Q: The target is the phosphatidylglycerol/phosphatidylinositol transfer protein of Smittium culicis: MRLGNAILSPKPVKVADSKSVPLNEIITDESDTDDLMNIISVTLDPSYPKRGINISIEGKAEIKETIESASAHVIAKYGFITLIDRMYDLCQLLEENSDIRCPIAPGFHEIKVNATLSSFIPPGWFTVVATAKRDADEKQIGKVVALVKF

The starting design is a 71-residue minibinder: GSSSLADSIFGYFSKEQFRRIYRRLRRYYRRLRRERSSEESERRLRFVERALRDFREYMPENFDEFADLLE

Predicted starting complex, target first:
Amino acid sequence: MRLGNAILSPKPVKVADSKSVPLNEIITDESDTDDLMNIISVTLDPSYPKRGINISIEGKAEIKETIESASAHVIAKYGFITLIDRMYDLCQLLEENSDIRCPIAPGFHEIKVNATLSSFIPPGWFTVVATAKRDADEKQIGKVVALVKF
Amino acid sequence: GSSSLADSIFGYFSKEQFRRIYRRLRRYYRRLRRERSSEESERRLRFVERALRDFREYMPENFDEFADLLE
Repeated sequence: MRLGNAILSPKPVKVADSKSVPLNEIITDESDTDDLMNIISVTLDPSYPKRGINISIEGKAEIKETIESASAHVIAKYGFITLIDRMYDLCQLLEENSDIRCPIAPGFHEIKVNATLSSFIPPGWFTVVATAKRDADEKQIGKVVALVKF
Repeated sequence: GSSSLADSIFGYFSKEQFRRIYRRLRRYYRRLRRERSSEESERRLRFVERALRDFREYMPENFDEFADLLE
């Protein structure tokens, strides 16, 4: 089986030493079992994203330890072409998109986000990899991979 | 921006970004066609050829102002 073809003909390629759990049609949980977050569910409405149309995203997760501050590394690709490779302040993202605030307490958390997707998203396959880490010790919070065709 | 994760990823796409991606595909096509030196470069060429075809099919139906990009 040719693993190098995954970039040009995208399909999920799972690493044996991490859990790869489909959360919905688009998003796979690729977190490690020792990560600080256990994702319970991610629900999309509509269940598959469509160009120019609003999407509602509901996420539920259990946080294992206090997170004072965190960063998210996001890589978005169109086929093999990298469009985004950037670090984000996760606390700022949560403040802008939810009622969750840093410091994040251990326990159950829920968010619901609405977004309208651009009408100018090019046709084809996109891959988004997001990895979150706690700033204090760089301990991984979680990792997700989205695979979407527009 | 960093107003939202969805906006950071999919809000990235404006009309101008759409044009830039198409121009990048055209440049990749010309380079990869000349190169053709490895299995990886050939896989990338196939991706770019498909993507350019998809842009062409998408553009005539939705974006008359992008017609010059089909040449």

Where do they meet?

A: The site is largely hydrophobic. It includes the target's strand residues Y78, I81, L83 and Y88, its loop residues F80 and S118 through P123, and a helix around L93. All structures here are predictions, and binding changes come from a model assessing those interfaces, not from measurement. Each candidate is compared with the template, the best design so far. Residues are the binder's unless assigned to the target.

Q: The first candidate has E40Y and F47V, in helix 3. E40 has no steady contact, while F47 packs against target Y78, G79 and F80. Is that bad news for binding?

A: Yes, predicted binding is far weaker, and no reliable pose emerges. Valine may be too short to cover that patch, though E40Y could contribute.

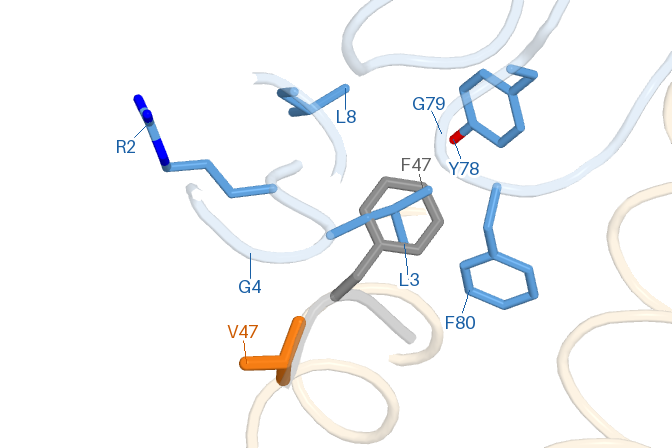
F47V beside target Y78, G79 and F80, with the old side chain gray, the new one orange and target residues blue. The close-ups each come from a single predicted structure, whose polar contacts are dashed; some don't hold up in repeat predictions, and the text doesn't count them.

Q: Loop residue S14 grazes target F120, and F18 in helix 2 rests on target F120 and P122. What happens with S14G and F18H?

A: Modelled binding gets much weaker. H18 hydrogen-bonds to the backbone of target F120 but leaves P122, as does I21. A polar ring probably suits this greasy surface less, and glycine may loosen the loop.

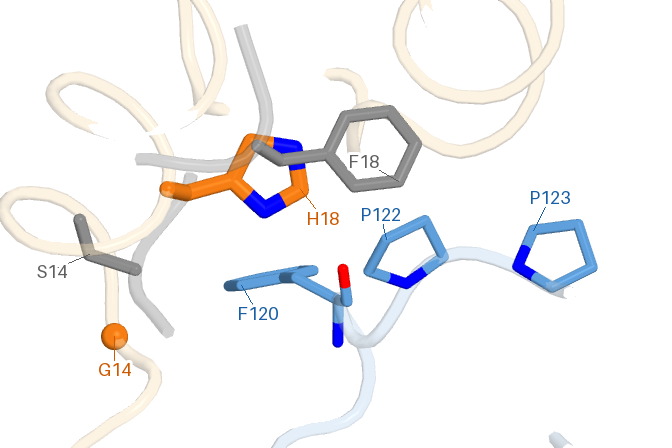
F18H and S14G, with target F120, P122 and P123.

Q: F13, in that same loop, nestles among target L83, F120, I121, P122 and F126, its backbone bonding to target S118. Is F13L, with S14E next door, neutral?

A: No, it is predicted to be very detrimental, leaving no dependable pose. Leucine may underfill the pocket, but the added charge could also matter.

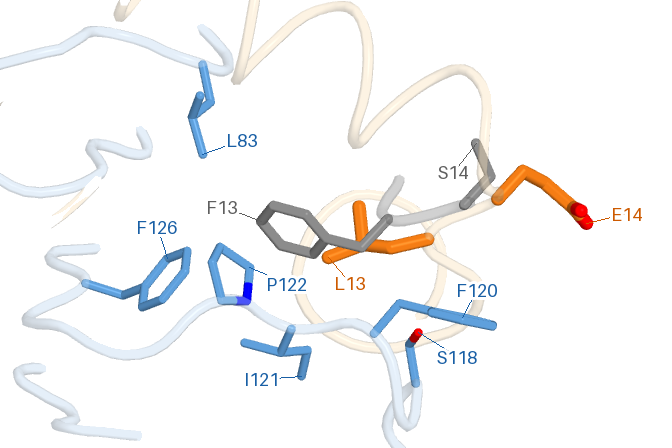
F13L and S14E, with target L83, F120, P122 and F126.

Q: F47 covers target Y78 through F80; Y58, also in helix 3, touches target R51 and P123 and bonds to the S119 backbone. Claim: F47L with Y58K binds about as well as the template. True or false?

A: False; the prediction is far worse, with no convincing placement. Position 47 may need its ring, and lysine could be repelled by target R51.

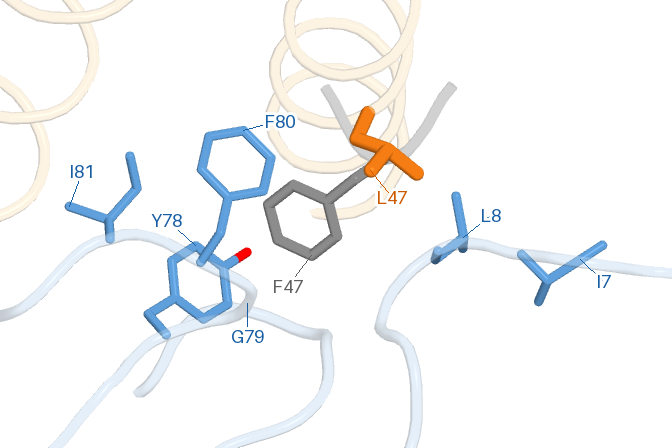
F47L, with target Y78, G79 and F80.

Q: Loop residue Y12 lies on target L83 and I84, K15 in helix 2 on target F120, and F55 in helix 3 on target Y78, P122 and P123. What is your estimate for Y12I, K15I and F55L?

A: They weaken binding greatly, by this estimate, and the pose becomes uncertain. Losing aromatic surface is a plausible cause, but no single change can be blamed.

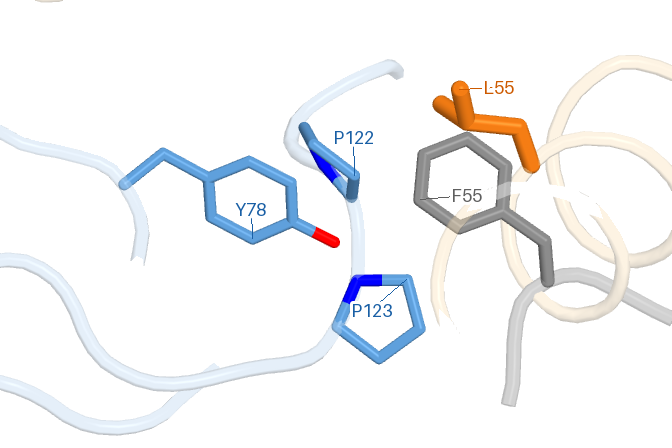
F55L, with target Y78, P122 and P123.

Q: S2, near the N-terminus, brushes target E96, while F18 and F55 share target P122. Are S2P, F18Y and F55L bad news?

A: Yes, expected binding falls sharply, without a trustworthy pose. F55L is a recurring suspect, although a hydroxyl at 18 might also sit poorly against nonpolar neighbours.

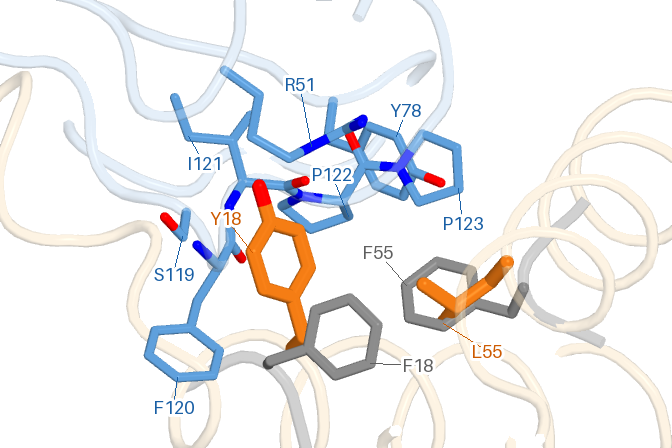
F18Y and F55L laid onto the template's pose, with target Y78, F120, P122 and P123.

Q: K15 leans on target F120, and R44 in helix 3 on target F80. What if we go with K15R and R44L?

A: Computed binding gets far weaker, and the binder finds no secure position. Long, charged side chains can lie along aromatic rings, which leucine may mimic poorly, but the contacts don't settle the cause.

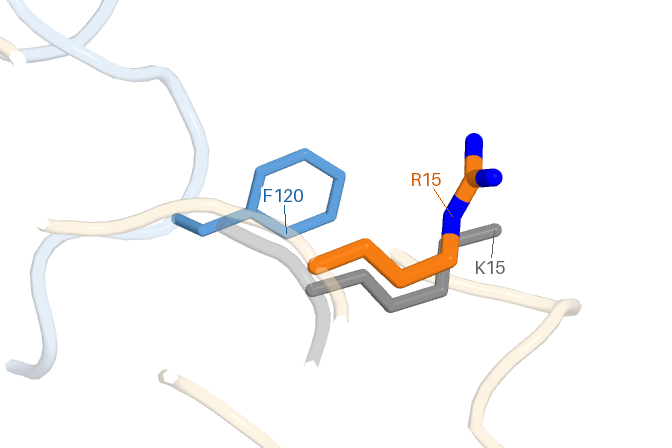
K15R, with target F120.

Q: I21 in helix 2 touches target Y78, L83 and P122. Y58 meets target R51 and P123 and bonds to the S119 backbone. Is I21L with Y58F neutral?

A: No, it is predicted to be beneficial, and becomes the template. L21 contacts target Y78, I81 and L83, and A51 now reaches target Y78. F58 keeps its packing without the hydrogen bond, so that bond appears dispensable. A better hydrophobic fit may explain the gain, though neither change is isolated.

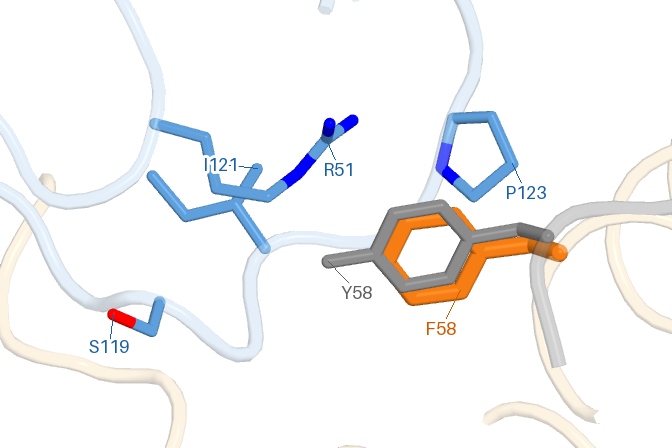
Y58F, with target R51, S119 and P123.

Q: R44 lies against target F80, and F63 in helix 4 against target F120. Claim: R44M with F63N binds about as well as the new template.

A: False; it binds worse in the model. M44 still reaches target F80, but N63 has no steady contact. Uncovering target F120 or losing the arginine could be responsible.

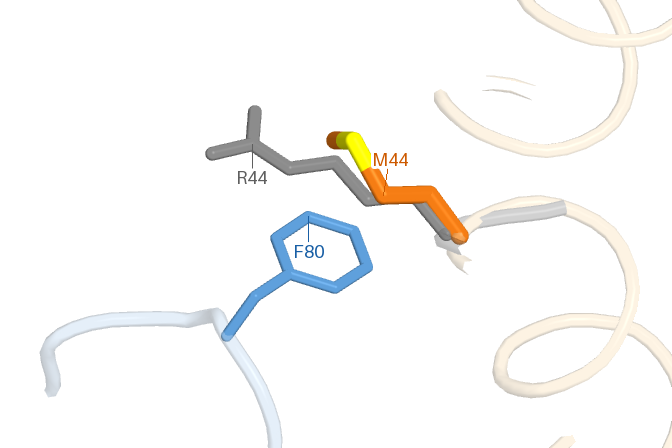
R44M, with target F80.

Q: F13 fills its hydrophobic pocket, and L32 in helix 2 only skims target F80. Do F13Y and L32M strengthen, weaken or preserve binding?

A: They weaken it greatly, by this estimate. M32 settles against target F80, but Y13 loses target L83 and F126, and F18 slips off target F120. The pocket probably accommodates a hydroxyl poorly.

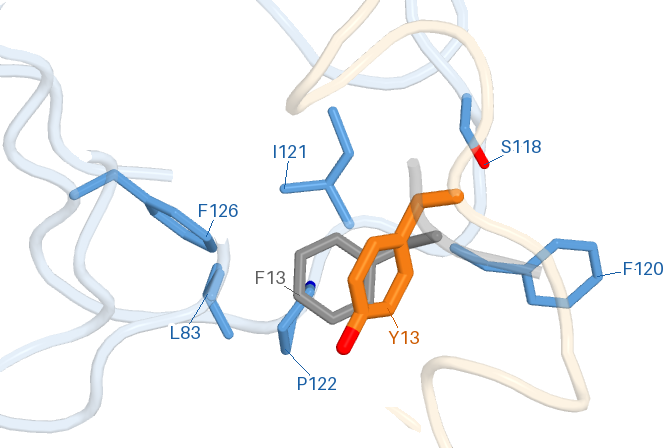
F13Y, with target L83, S118, F120, P122 and F126.

Q: I9 in helix 1 touches target V74, F13 occupies the pocket, and R24 in helix 2 grazes target I81 through L83. Are I9F, F13Q and R24K bad news?

A: Yes, predicted binding is far poorer. F9 moves to target V128 and K24 bonds to the target's T82 backbone, but Q13 holds nothing steadily. Vacating the pocket with a polar residue seems the likeliest cause.

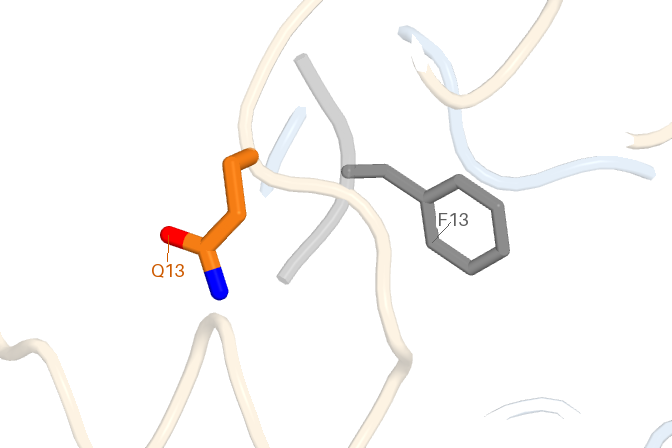
F13Q, with the old binder laid onto the new pose and no target residue close enough to draw.

Q: With I9 on target V74 and Y12 on target L83 and I84, what happens with I9R and Y12V?

A: Modelled binding drops steeply. Neither new residue keeps a steady contact, and L25 loses target Y78. Arginine presumably dislikes this nonpolar strand surface, while valine lacks tyrosine's reach.

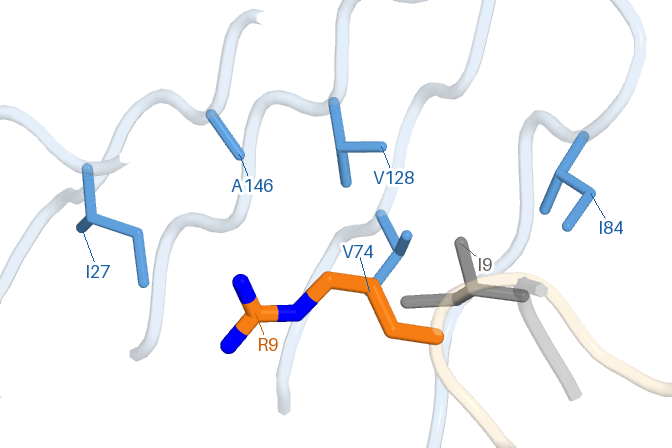
I9R, with target V74, I84 and V128.

Q: L32 skims target F80, whereas P60 in helix 3 and F66 in helix 4 have no steady contact. Is the combination L32F, P60E and F66Y neutral?

A: No, it is computed to be beneficial, and is the new template. F32 packs against target F80, while Y66 and E65 replace F63 on target F120. E60 stays clear of the target, but removing proline may let helix 4 resettle. Added aromatic packing plausibly helps; the credit belongs to the set.

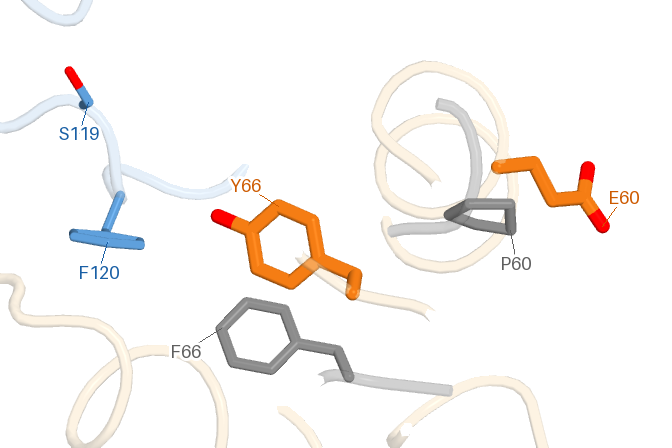
F66Y and P60E, with target S119 and F120.

Q: I9 now touches target V74 and Y88, and Y12 adds a hydrogen bond to the target's L83 backbone. Claim: I9N with Y12V binds about as well as this template.

A: False; it is predicted to bind worse. Both positions disengage, the pose shifts, and S8 loses its hydrogen bond to target Y88. These residues seem to hold helix 1 against the strands.

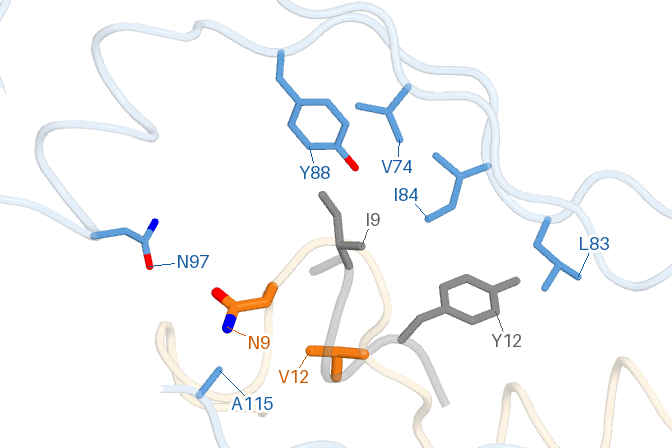
I9N and Y12V, with target V74, L83, I84 and Y88.

Q: In helix 1, S4 brushes target E96 and L5 sits on target Y88, Q92 and L93. What is your estimate for S4I with L5F?

A: Binding is roughly preserved, by this estimate, so the template stays. I4 picks up target V74 and L93, while F5 merely grazes target I57. One hydrophobic contact may substitute for another.

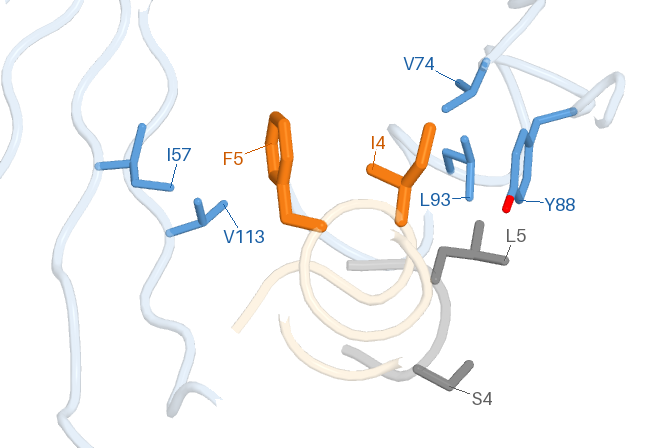
L5F and S4I, with the old binder laid onto the new pose, near target I57, V74, Y88 and L93.

Q: I9 rests on target V74 and Y88, and D54 in helix 3 on target P123. Is I9N with D54E bad news?

A: Yes, expected binding is weaker. E54 retains target P123, but N9 only grazes target I84, and the hydrogen bonds from S8 and Y12 disappear. That points to the polar residue at 9, although it never appears alone.

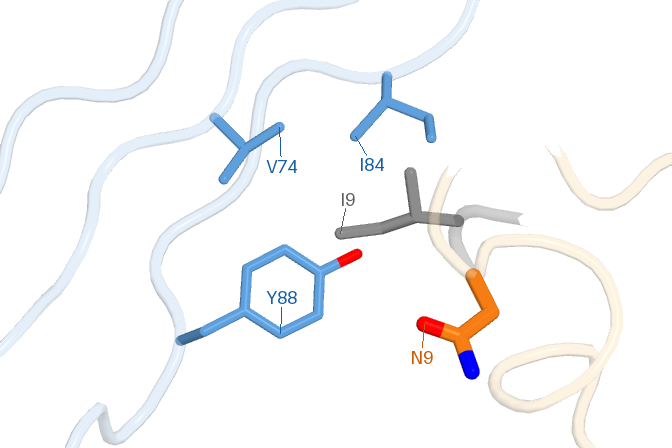
I9N, with target V74, I84 and Y88.

Q: A51 in helix 3 touches target Y78, and E65 in helix 4 target F120. What happens with A51M and E65Y?

A: Predicted binding gets far weaker. Both keep their partners, yet helix 1 rearranges, with F10 leaving target I57 and A115. Extra bulk may wedge the binder out of position, but the local contacts don't show this.

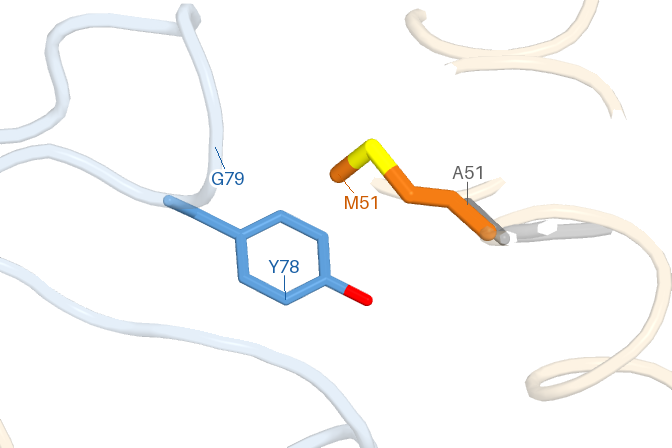
A51M, with target Y78 and G79.

Q: S4 brushes target E96, F47 spans target Y78 through F80, and D54 meets target P123. Are S4L, F47A and D54F neutral together?

A: No, they are highly detrimental in the model. F54 adds target G124, but A47 keeps only target F80, the pose shifts, and Y12 leaves target L83. As with valine and leucine, losing the ring at 47 is the probable cost.

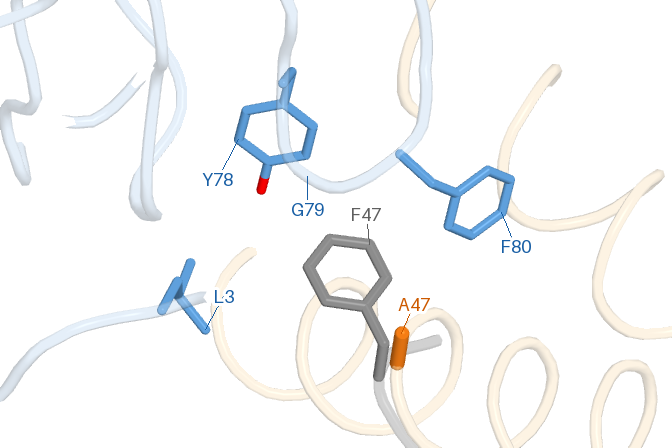
F47A, with target Y78, G79 and F80.

Q: S3 in helix 1 grazes target E96, I9 touches target V74 and Y88, and F58 lies on target R51 and P123. Claim: S3Y, I9Y and F58R together match the template.

A: False; computed binding is worse. Neither tyrosine makes steady contact, and the pose shifts. R58 bonds to the target's S119 backbone but brings positive charge near target R51. Repulsion and the loss of I9's packing may both count.

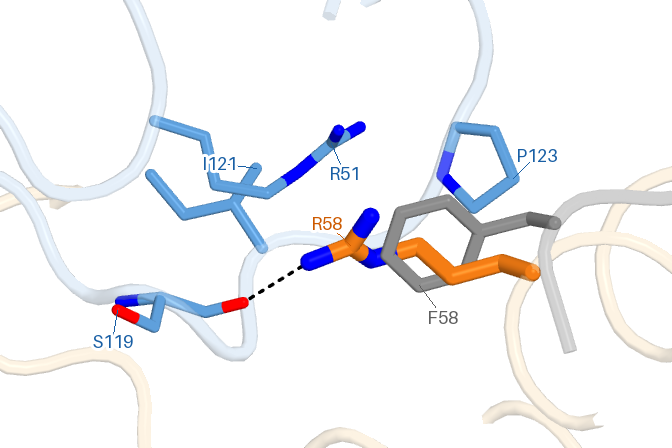
F58R, with target R51, S119 and P123.

Q: Which design comes out best overall?

A: The one carrying I21L, Y58F, L32F, P60E and F66Y, predicted to bind far better than the start, with a confidently modelled interface: GSSSLADSIFGYFSKEQFRRLYRRLRRYYRRFRRERSSEESERRLRFVERALRDFREFMEENFDEYADLLE

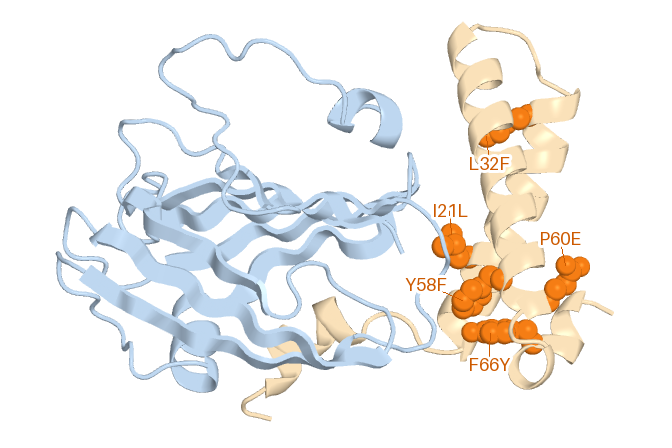
The final complex, with the target pale blue, the binder pale orange and side chains that differ from the start as orange spheres.

Q: What does this target want from a binder?

A: The predictions favor well-fitted hydrophobic coverage. Phenylalanine at 13 fills the pocket formed by target L83, F120, I121, P122 and F126, with F18 and F55 also covering P122. F47, Y28, F32 and R44 gather around target F80, while L21 and a small A51 meet target Y78. I9 and Y12 hold the strand surface, F58 covers target P123, and Y66 joins K15 on target F120. Positions 4 and 5 look more forgiving.

The predictions disfavor replacing F13, even with tyrosine, shrinking 12, 47 or 55, putting polar or aromatic residues at 9, adding bulk at 51, and placing positive charge at 58. Because the changes come in groups, each preference is an inference.